Scientist: The target is glucose 1-dehydrogenase from Pseudomonadota: MNEEEVPAYRPLGGPRKREEQAGARPLAQKRLALVTGGHRRLGGIIAAAFARAGYSLAIHGSHDTRLDSHLALALEENATEWEGFTVDFSDPEGAEELVALVAERFGRPPDVLVNSAAIFGQDRLDSVGADDLMRHYAVNCAAPTLLTKAFATIPAGTGDRCIVNILDQRIDHPHGDQLAYTLSKMALAGLTRLSASTLAPQIRVNAVAPGLTIATPDYDDGQMERLAAMMPLGRLPQAEQIVEAVLYLAGAGAVTGQILYIDGGAHLRSYDRDFMHLCR

The starting design is a 94-residue minibinder: MSRRQERLAEELIREGRAAIESLPGGSEEEQLEAAYEALRDRLGELPSEEEALYRVEDYLENTGLYRAAKARGVESFDEAKIAVLLAAAARAAR

Computed backbone of the complex, before any changes:
Amino acid sequence: MNEEEVPAYRPLGGPRKREEQAGARPLAQKRLALVTGGHRRLGGIIAAAFARAGYSLAIHGSHDTRLDSHLALALEENATEWEGFTVDFSDPEGAEELVALVAERFGRPPDVLVNSAAIFGQDRLDSVGADDLMRHYAVNCAAPTLLTKAFATIPAGTGDRCIVNILDQRIDHPHGDQLAYTLSKMALAGLTRLSASTLAPQIRVNAVAPGLTIATPDYDDGQMERLAAMMPLGRLPQAEQIVEAVLYLAGAGAVTGQILYIDGGAHLRSYDRDFMHLCR
Amino acid sequence: MSRRQERLAEELIREGRAAIESLPGGSEEEQLEAAYEALRDRLGELPSEEEALYRVEDYLENTGLYRAAKARGVESFDEAKIAVLLAAAARAAR
């Protein structure tokens, strides 16, 4: 541990930081969650849920940390301690440094790592190139692997620490769309199981594999209804249900090596194409 | 990205960068808002600025265009987004 010149939240080892409010009791340290890709879309919804659950947050974005409006509101409403971090995972070596940067900024290591950052390119076997394969592997698997390494090796206390990887329901019955993406998510599923075994008992590692959840501009309303009917449960998952699974896993002290599919049962079937091409 | 898609993407970036000089001065955030407004003015109804920016960001990241744009002198992600929006606005006005 080295001396730091930060004024408000230096690690112990220098002069004790005085509380900013006279007479206030010291607050207990909140658990710290690092959410990659946590500034927008699903990652932003996950980050907002951690804020509402009372976590401090390190929010990562690949090129900026401009927040979704709902996330900015949740952080403000809960008076959440948070910081933004920009790291481009297309060069995954930067990912290895991120955990230490978070620890330096907060004066403590993260307790929870959520690997949610991803890219989602379009290709098939007859169009995929080496660059597509390597970019998807770098962002969707190599960066989470190096983050997992850094998370596991940083000196930490005795509290519960865990990793939640965001997968995709397609991993068990893949189709031919988005080939580079699909291979990268299958690799991340492998990392989930491998690291759960390797990092026990100190760190739990689990995953959530969402199905079609948030309506995108690529789907019309009628298409979404027809796709819901194709799910074994006859319905599509809601974003809140994915978030509930992530928060459950973050606190589930007896759970490791698990993949929770939040997908209306879609993973139980084989579909010929990505949902965007079905029921049009 | 195919060679045809790469050539189209490079043309889009070049066109958009040329158009940046016609934007009001200011921060990259202000220029980004101006670029979104220019596209909205040409097309009428668009997704919200937030969603439109997500589509542009996804396009740049998922296709590898941002890396190609950087190799051609684009200095930031916001500059790339501005260029794409302005090129789209110019093409919508033809």

Where does it sit?

Colleague: Mostly against target loops. The binder's third helix presents E51, E57 and D58 to target R40 and R41, while binder Y66 and F77 rest against target H63. All structures and binding outcomes here are predictions, with no measurements behind them.

Scientist: What does Y54→N do in that third helix?

Colleague: Predicted binding is improved, so this becomes the working design. Like tyrosine, asparagine lies against target R40 and R41 and hydrogen-bonds to target D68. Binder E61 gains a salt bridge to target R40, though it loses its hydrogen bond to target H63. The smaller side chain may let its neighbours settle closer.

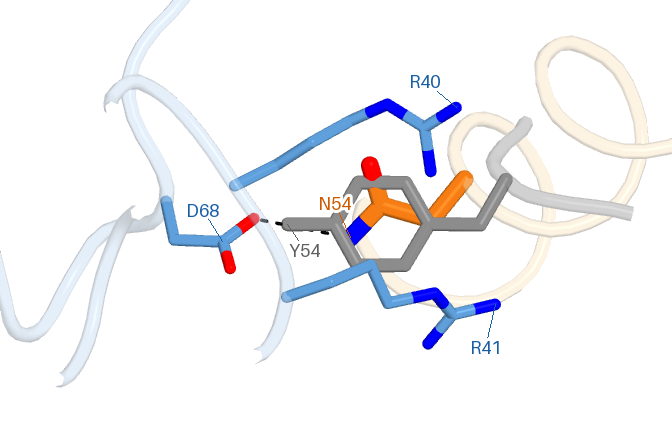
Y54→N beside target R40, R41 and D68, with the old side chain gray, the new one orange and target residues blue. Throughout, dashed lines are the polar contacts of just the one model drawn; a bond that most other predictions lack is treated as absent in the text.

Scientist: And A38→V, in the second helix?

Colleague: Predicted binding is essentially unchanged, so alanine stays. Neither side chain has a lasting contact with the target. Binder L53 and N54 pick up contacts with target R66, without evident benefit.

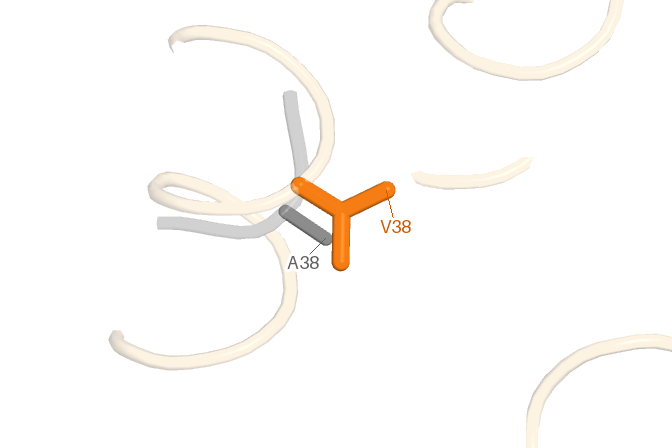
A38→V, with no target residue near enough to draw.

Scientist: What about G64→A, in the loop after the third helix?

Colleague: The predicted effect is strongly negative. Glycine only grazes target R135, yet with alanine the binder cannot be placed reliably. Perhaps the turn has little room, or needs a backbone shape that glycine adopts most easily.

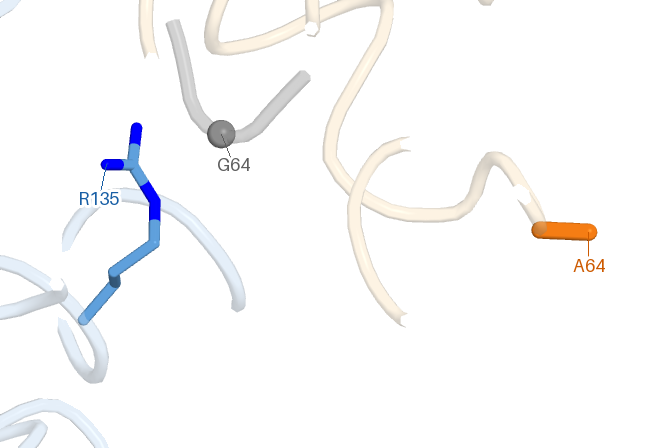
G64→A laid onto the working design's pose, near target R135.

Scientist: How does G64→W compare with the working design?

Colleague: It is predicted to bind much more weakly, so glycine stays. Tryptophan finds no stable contact, the binder shifts, and the backbone of binder N62 loses its hydrogen bond to target R135. With both small and large replacements faring badly, the loop seems to need glycine itself.

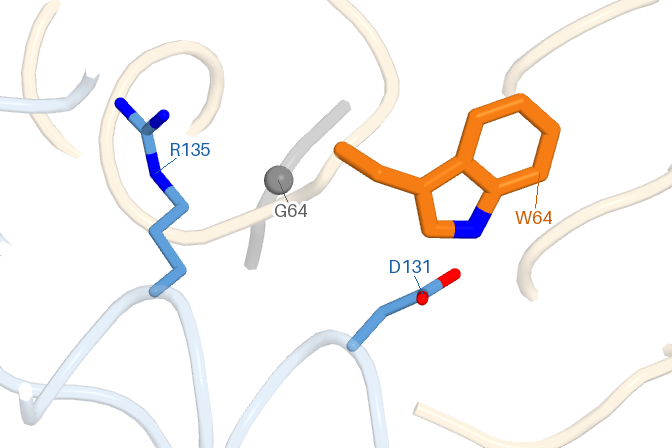
G64→W with target D131 and R135.

Scientist: What happens with E49→L/D78→T, in the third and fifth helices?

Colleague: The pair is expected to help, and both edits carry forward. Position 49 engages the target neither before nor after. Binder D78 forms a salt bridge with target R66 but sits near the like-charged target D64; threonine does neither. Target R66 now meets binder L53 and hydrogen-bonds to binder N54. Relief of repulsion is plausible, but this candidate cannot separate the two edits.

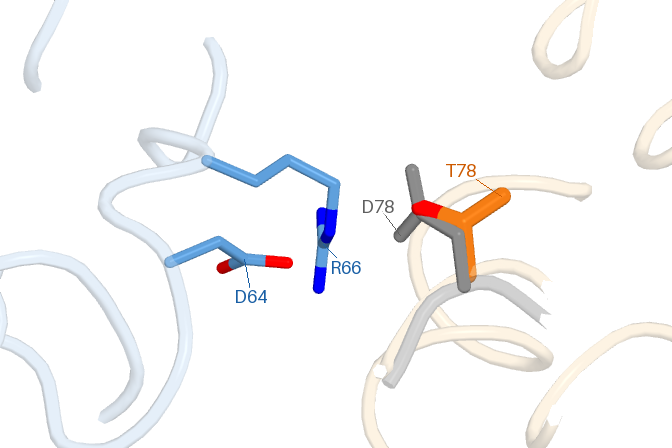
D78→T with target D64 and R66.

Scientist: How about D58→I, in the third helix?

Colleague: Predicted binding is sharply reduced. Aspartate forms salt bridges with target R40 and R41, whereas isoleucine merely leans on R41. Binder E51 also loses its bridge to that arginine, and binder N54 loses contacts with both. A hydrocarbon side chain cannot offset their positive charge, which probably explains the cost.

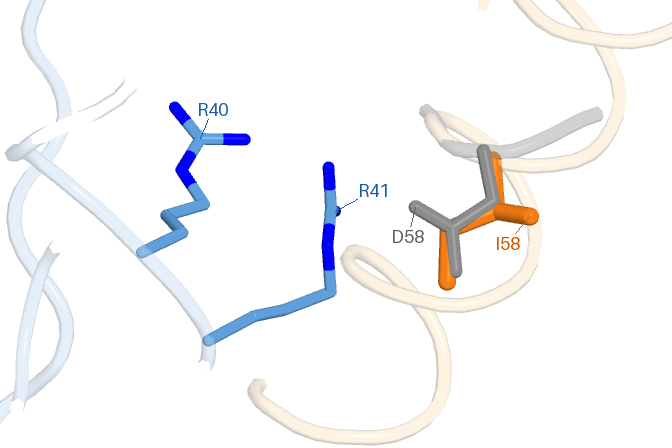
D58→I with target R40 and R41.

Scientist: Does E45→D change anything?

Colleague: It is predicted to be harmless, but brings no gain and is left out. This binder loop position keeps its charge and makes no persistent target contact at either length.

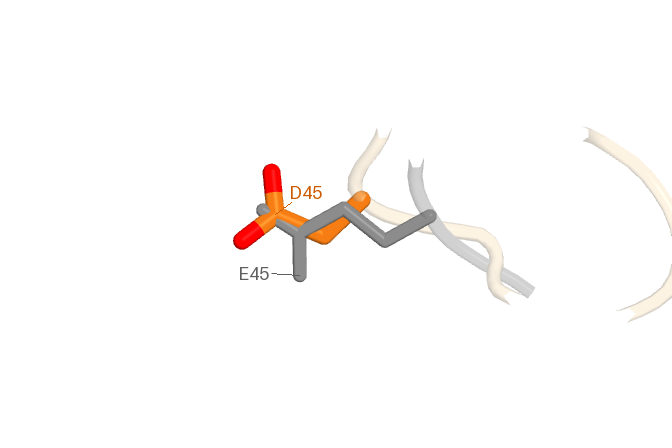
E45→D, with no target residue within drawing range.

Scientist: And A88→L, in the fifth helix?

Colleague: The predicted effect is about neutral, so the working design stands. Leucine adds bulk but engages the target no more than alanine does.

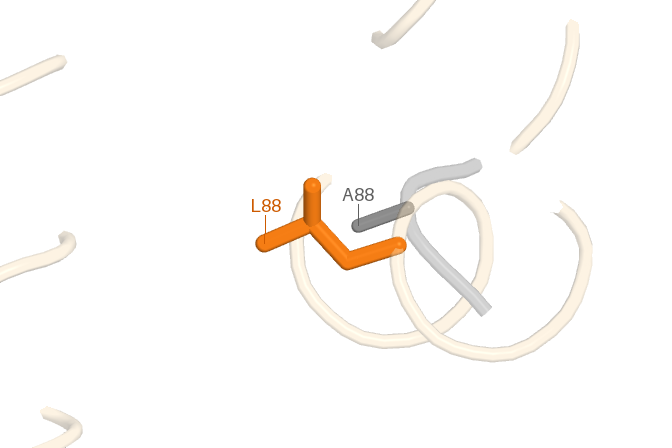
A88→L, with no target residue close enough to show.

Scientist: What of A19→V/R72→A, in the first and fourth helices?

Colleague: Together they are expected to hurt, and neither is kept. Neither position holds a contact with the target before or after, so the interface offers no explanation, and either edit could be responsible.

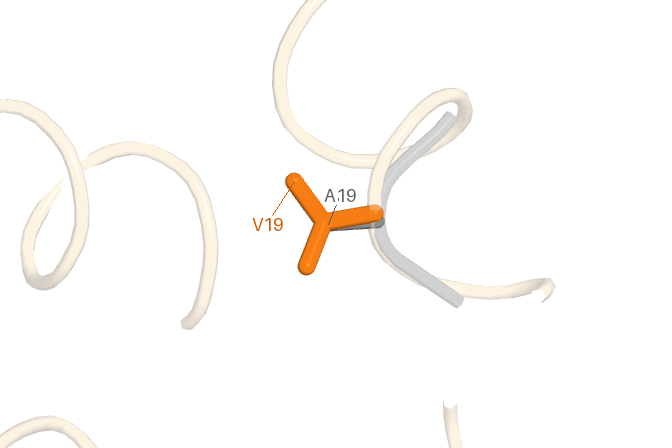
A19→V, with no target residue near enough to appear.

Scientist: How does R67→K fare, in the fourth helix?

Colleague: Predicted binding stays about the same, and arginine remains. It brushes target S90, while lysine brushes target D91. Both contacts seem too marginal to matter.

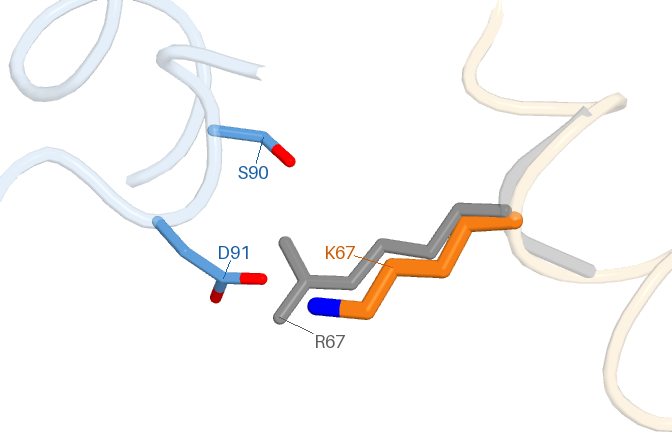
R67→K with target S90 and D91.

Scientist: What about N62→E, near the end of the third helix?

Colleague: That candidate is predicted to bind more weakly. Asparagine rests against target F120 and hydrogen-bonds to its backbone. Glutamate touches target I119 and F120 and keeps the backbone link to target R135, but loses the bond to F120. Asparagine's amide can donate a hydrogen bond and a charged glutamate side chain cannot, which may be the difference.

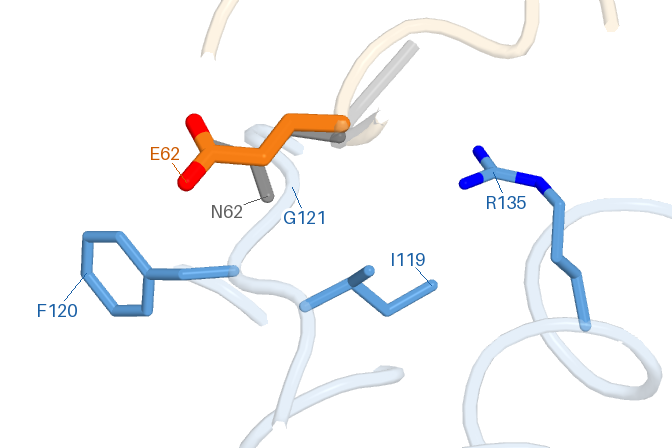
N62→E with target I119, F120, G121 and R135.

Scientist: And Y66→H, in the fourth helix?

Colleague: The predicted effect is negative, so tyrosine stays. Either ring lies against target H63, and binder E61 even gains a hydrogen bond to target S62. The contacts don't account for the loss, though the smaller ring may cover the target less well.

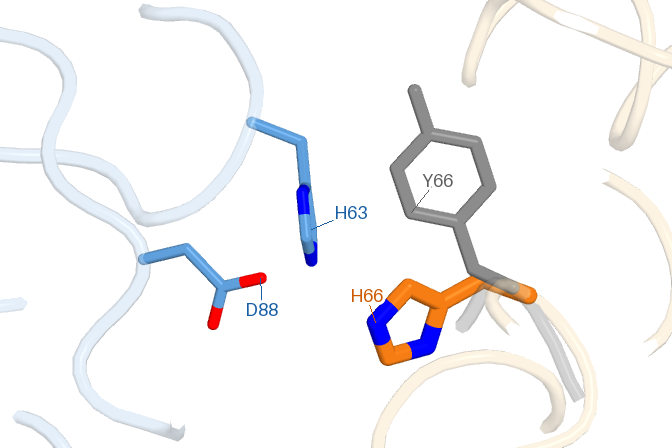
Y66→H with target H63 and D88.

Scientist: What does A83→L do in the fifth helix?

Colleague: This candidate is predicted to bind more tightly and becomes the working design. Neither residue makes sustained contact with the target. Elsewhere, binder Q5 gains a hydrogen bond to target D131, while the backbone of binder E61 loses one to target R135. The effect is presumably indirect, perhaps through packing within the binder.

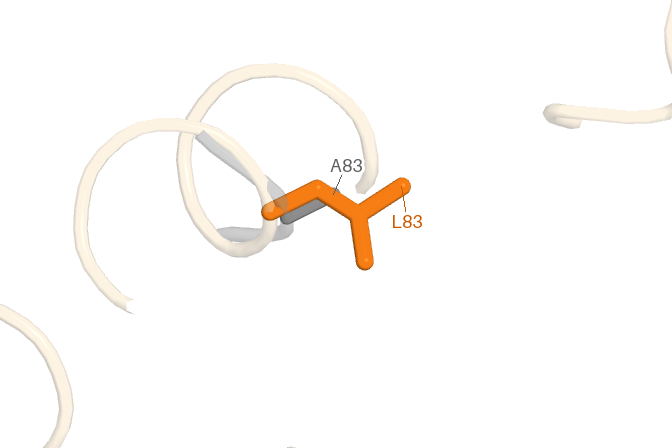
A83→L, with no target residue close enough to include.

Scientist: How about M1→R/N54→R, at the binder's amino terminus and in its third helix?

Colleague: The combination is predicted to be harmful and is dropped. Either residue at position 1 only skims target D131. Binder R54 forms a salt bridge with target D68, but gives up asparagine's hydrogen bond to target R66 and brings positive charge near target R41. Despite new contacts elsewhere, binder Q5 loses its bond to target D131, and binder E57 its bridge to target R66. Crowding another arginine into this basic patch may be the problem, though the edits are not tested separately.

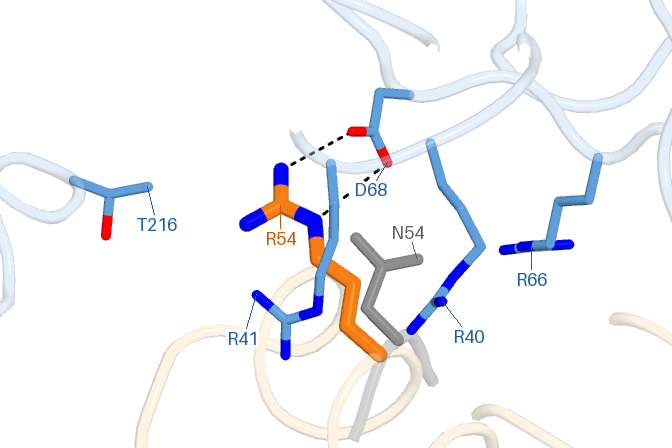
N54→R with target R40, R41, R66, D68 and T216.

Scientist: Which design comes out best overall?

Colleague: The one carrying E49→L/Y54→N/D78→T/A83→L. Its predicted binding is greatly improved over the start, and its interface is modelled with confidence. The sequence is: MSRRQERLAEELIREGRAAIESLPGGSEEEQLEAAYEALRDRLGELPSLEEALNRVEDYLENTGLYRAAKARGVESFTEAKILVLLAAAARAAR

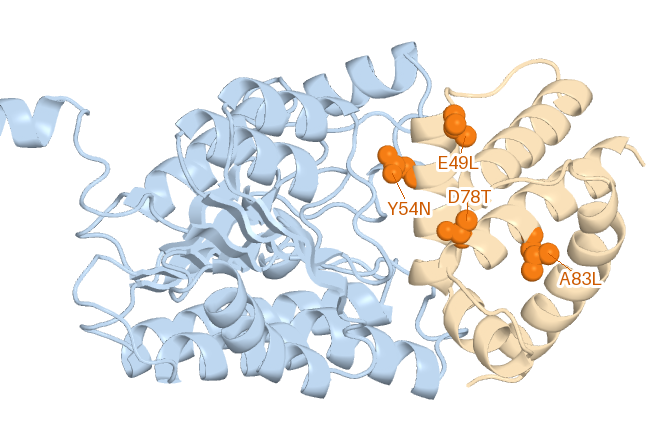
The final complex, with the target pale blue, the binder pale orange and side chains that differ from the start as orange spheres.

Scientist: So what does this target want from a binder?

Colleague: The predictions favor an acidic helix face against target R40 and R41, made of binder E51, E57, D58 and E61, with direct support for keeping D58. They favor compact, neutral amides at binder 54, among target R40, R41, R66 and D68, and at binder 62, against the backbone of target F120. Aromatic rings at binder 66 and 77 cover target H63, with tyrosine preferred to histidine at 66, and binder K81 pairs with target D64.

Behind these contacts, the predictions favor binder G64, L83, and L49 together with T78. They argue against a hydrophobic replacement for binder D58, glutamate at 62, added bulk at 64 and, less certainly, positive charge at 54.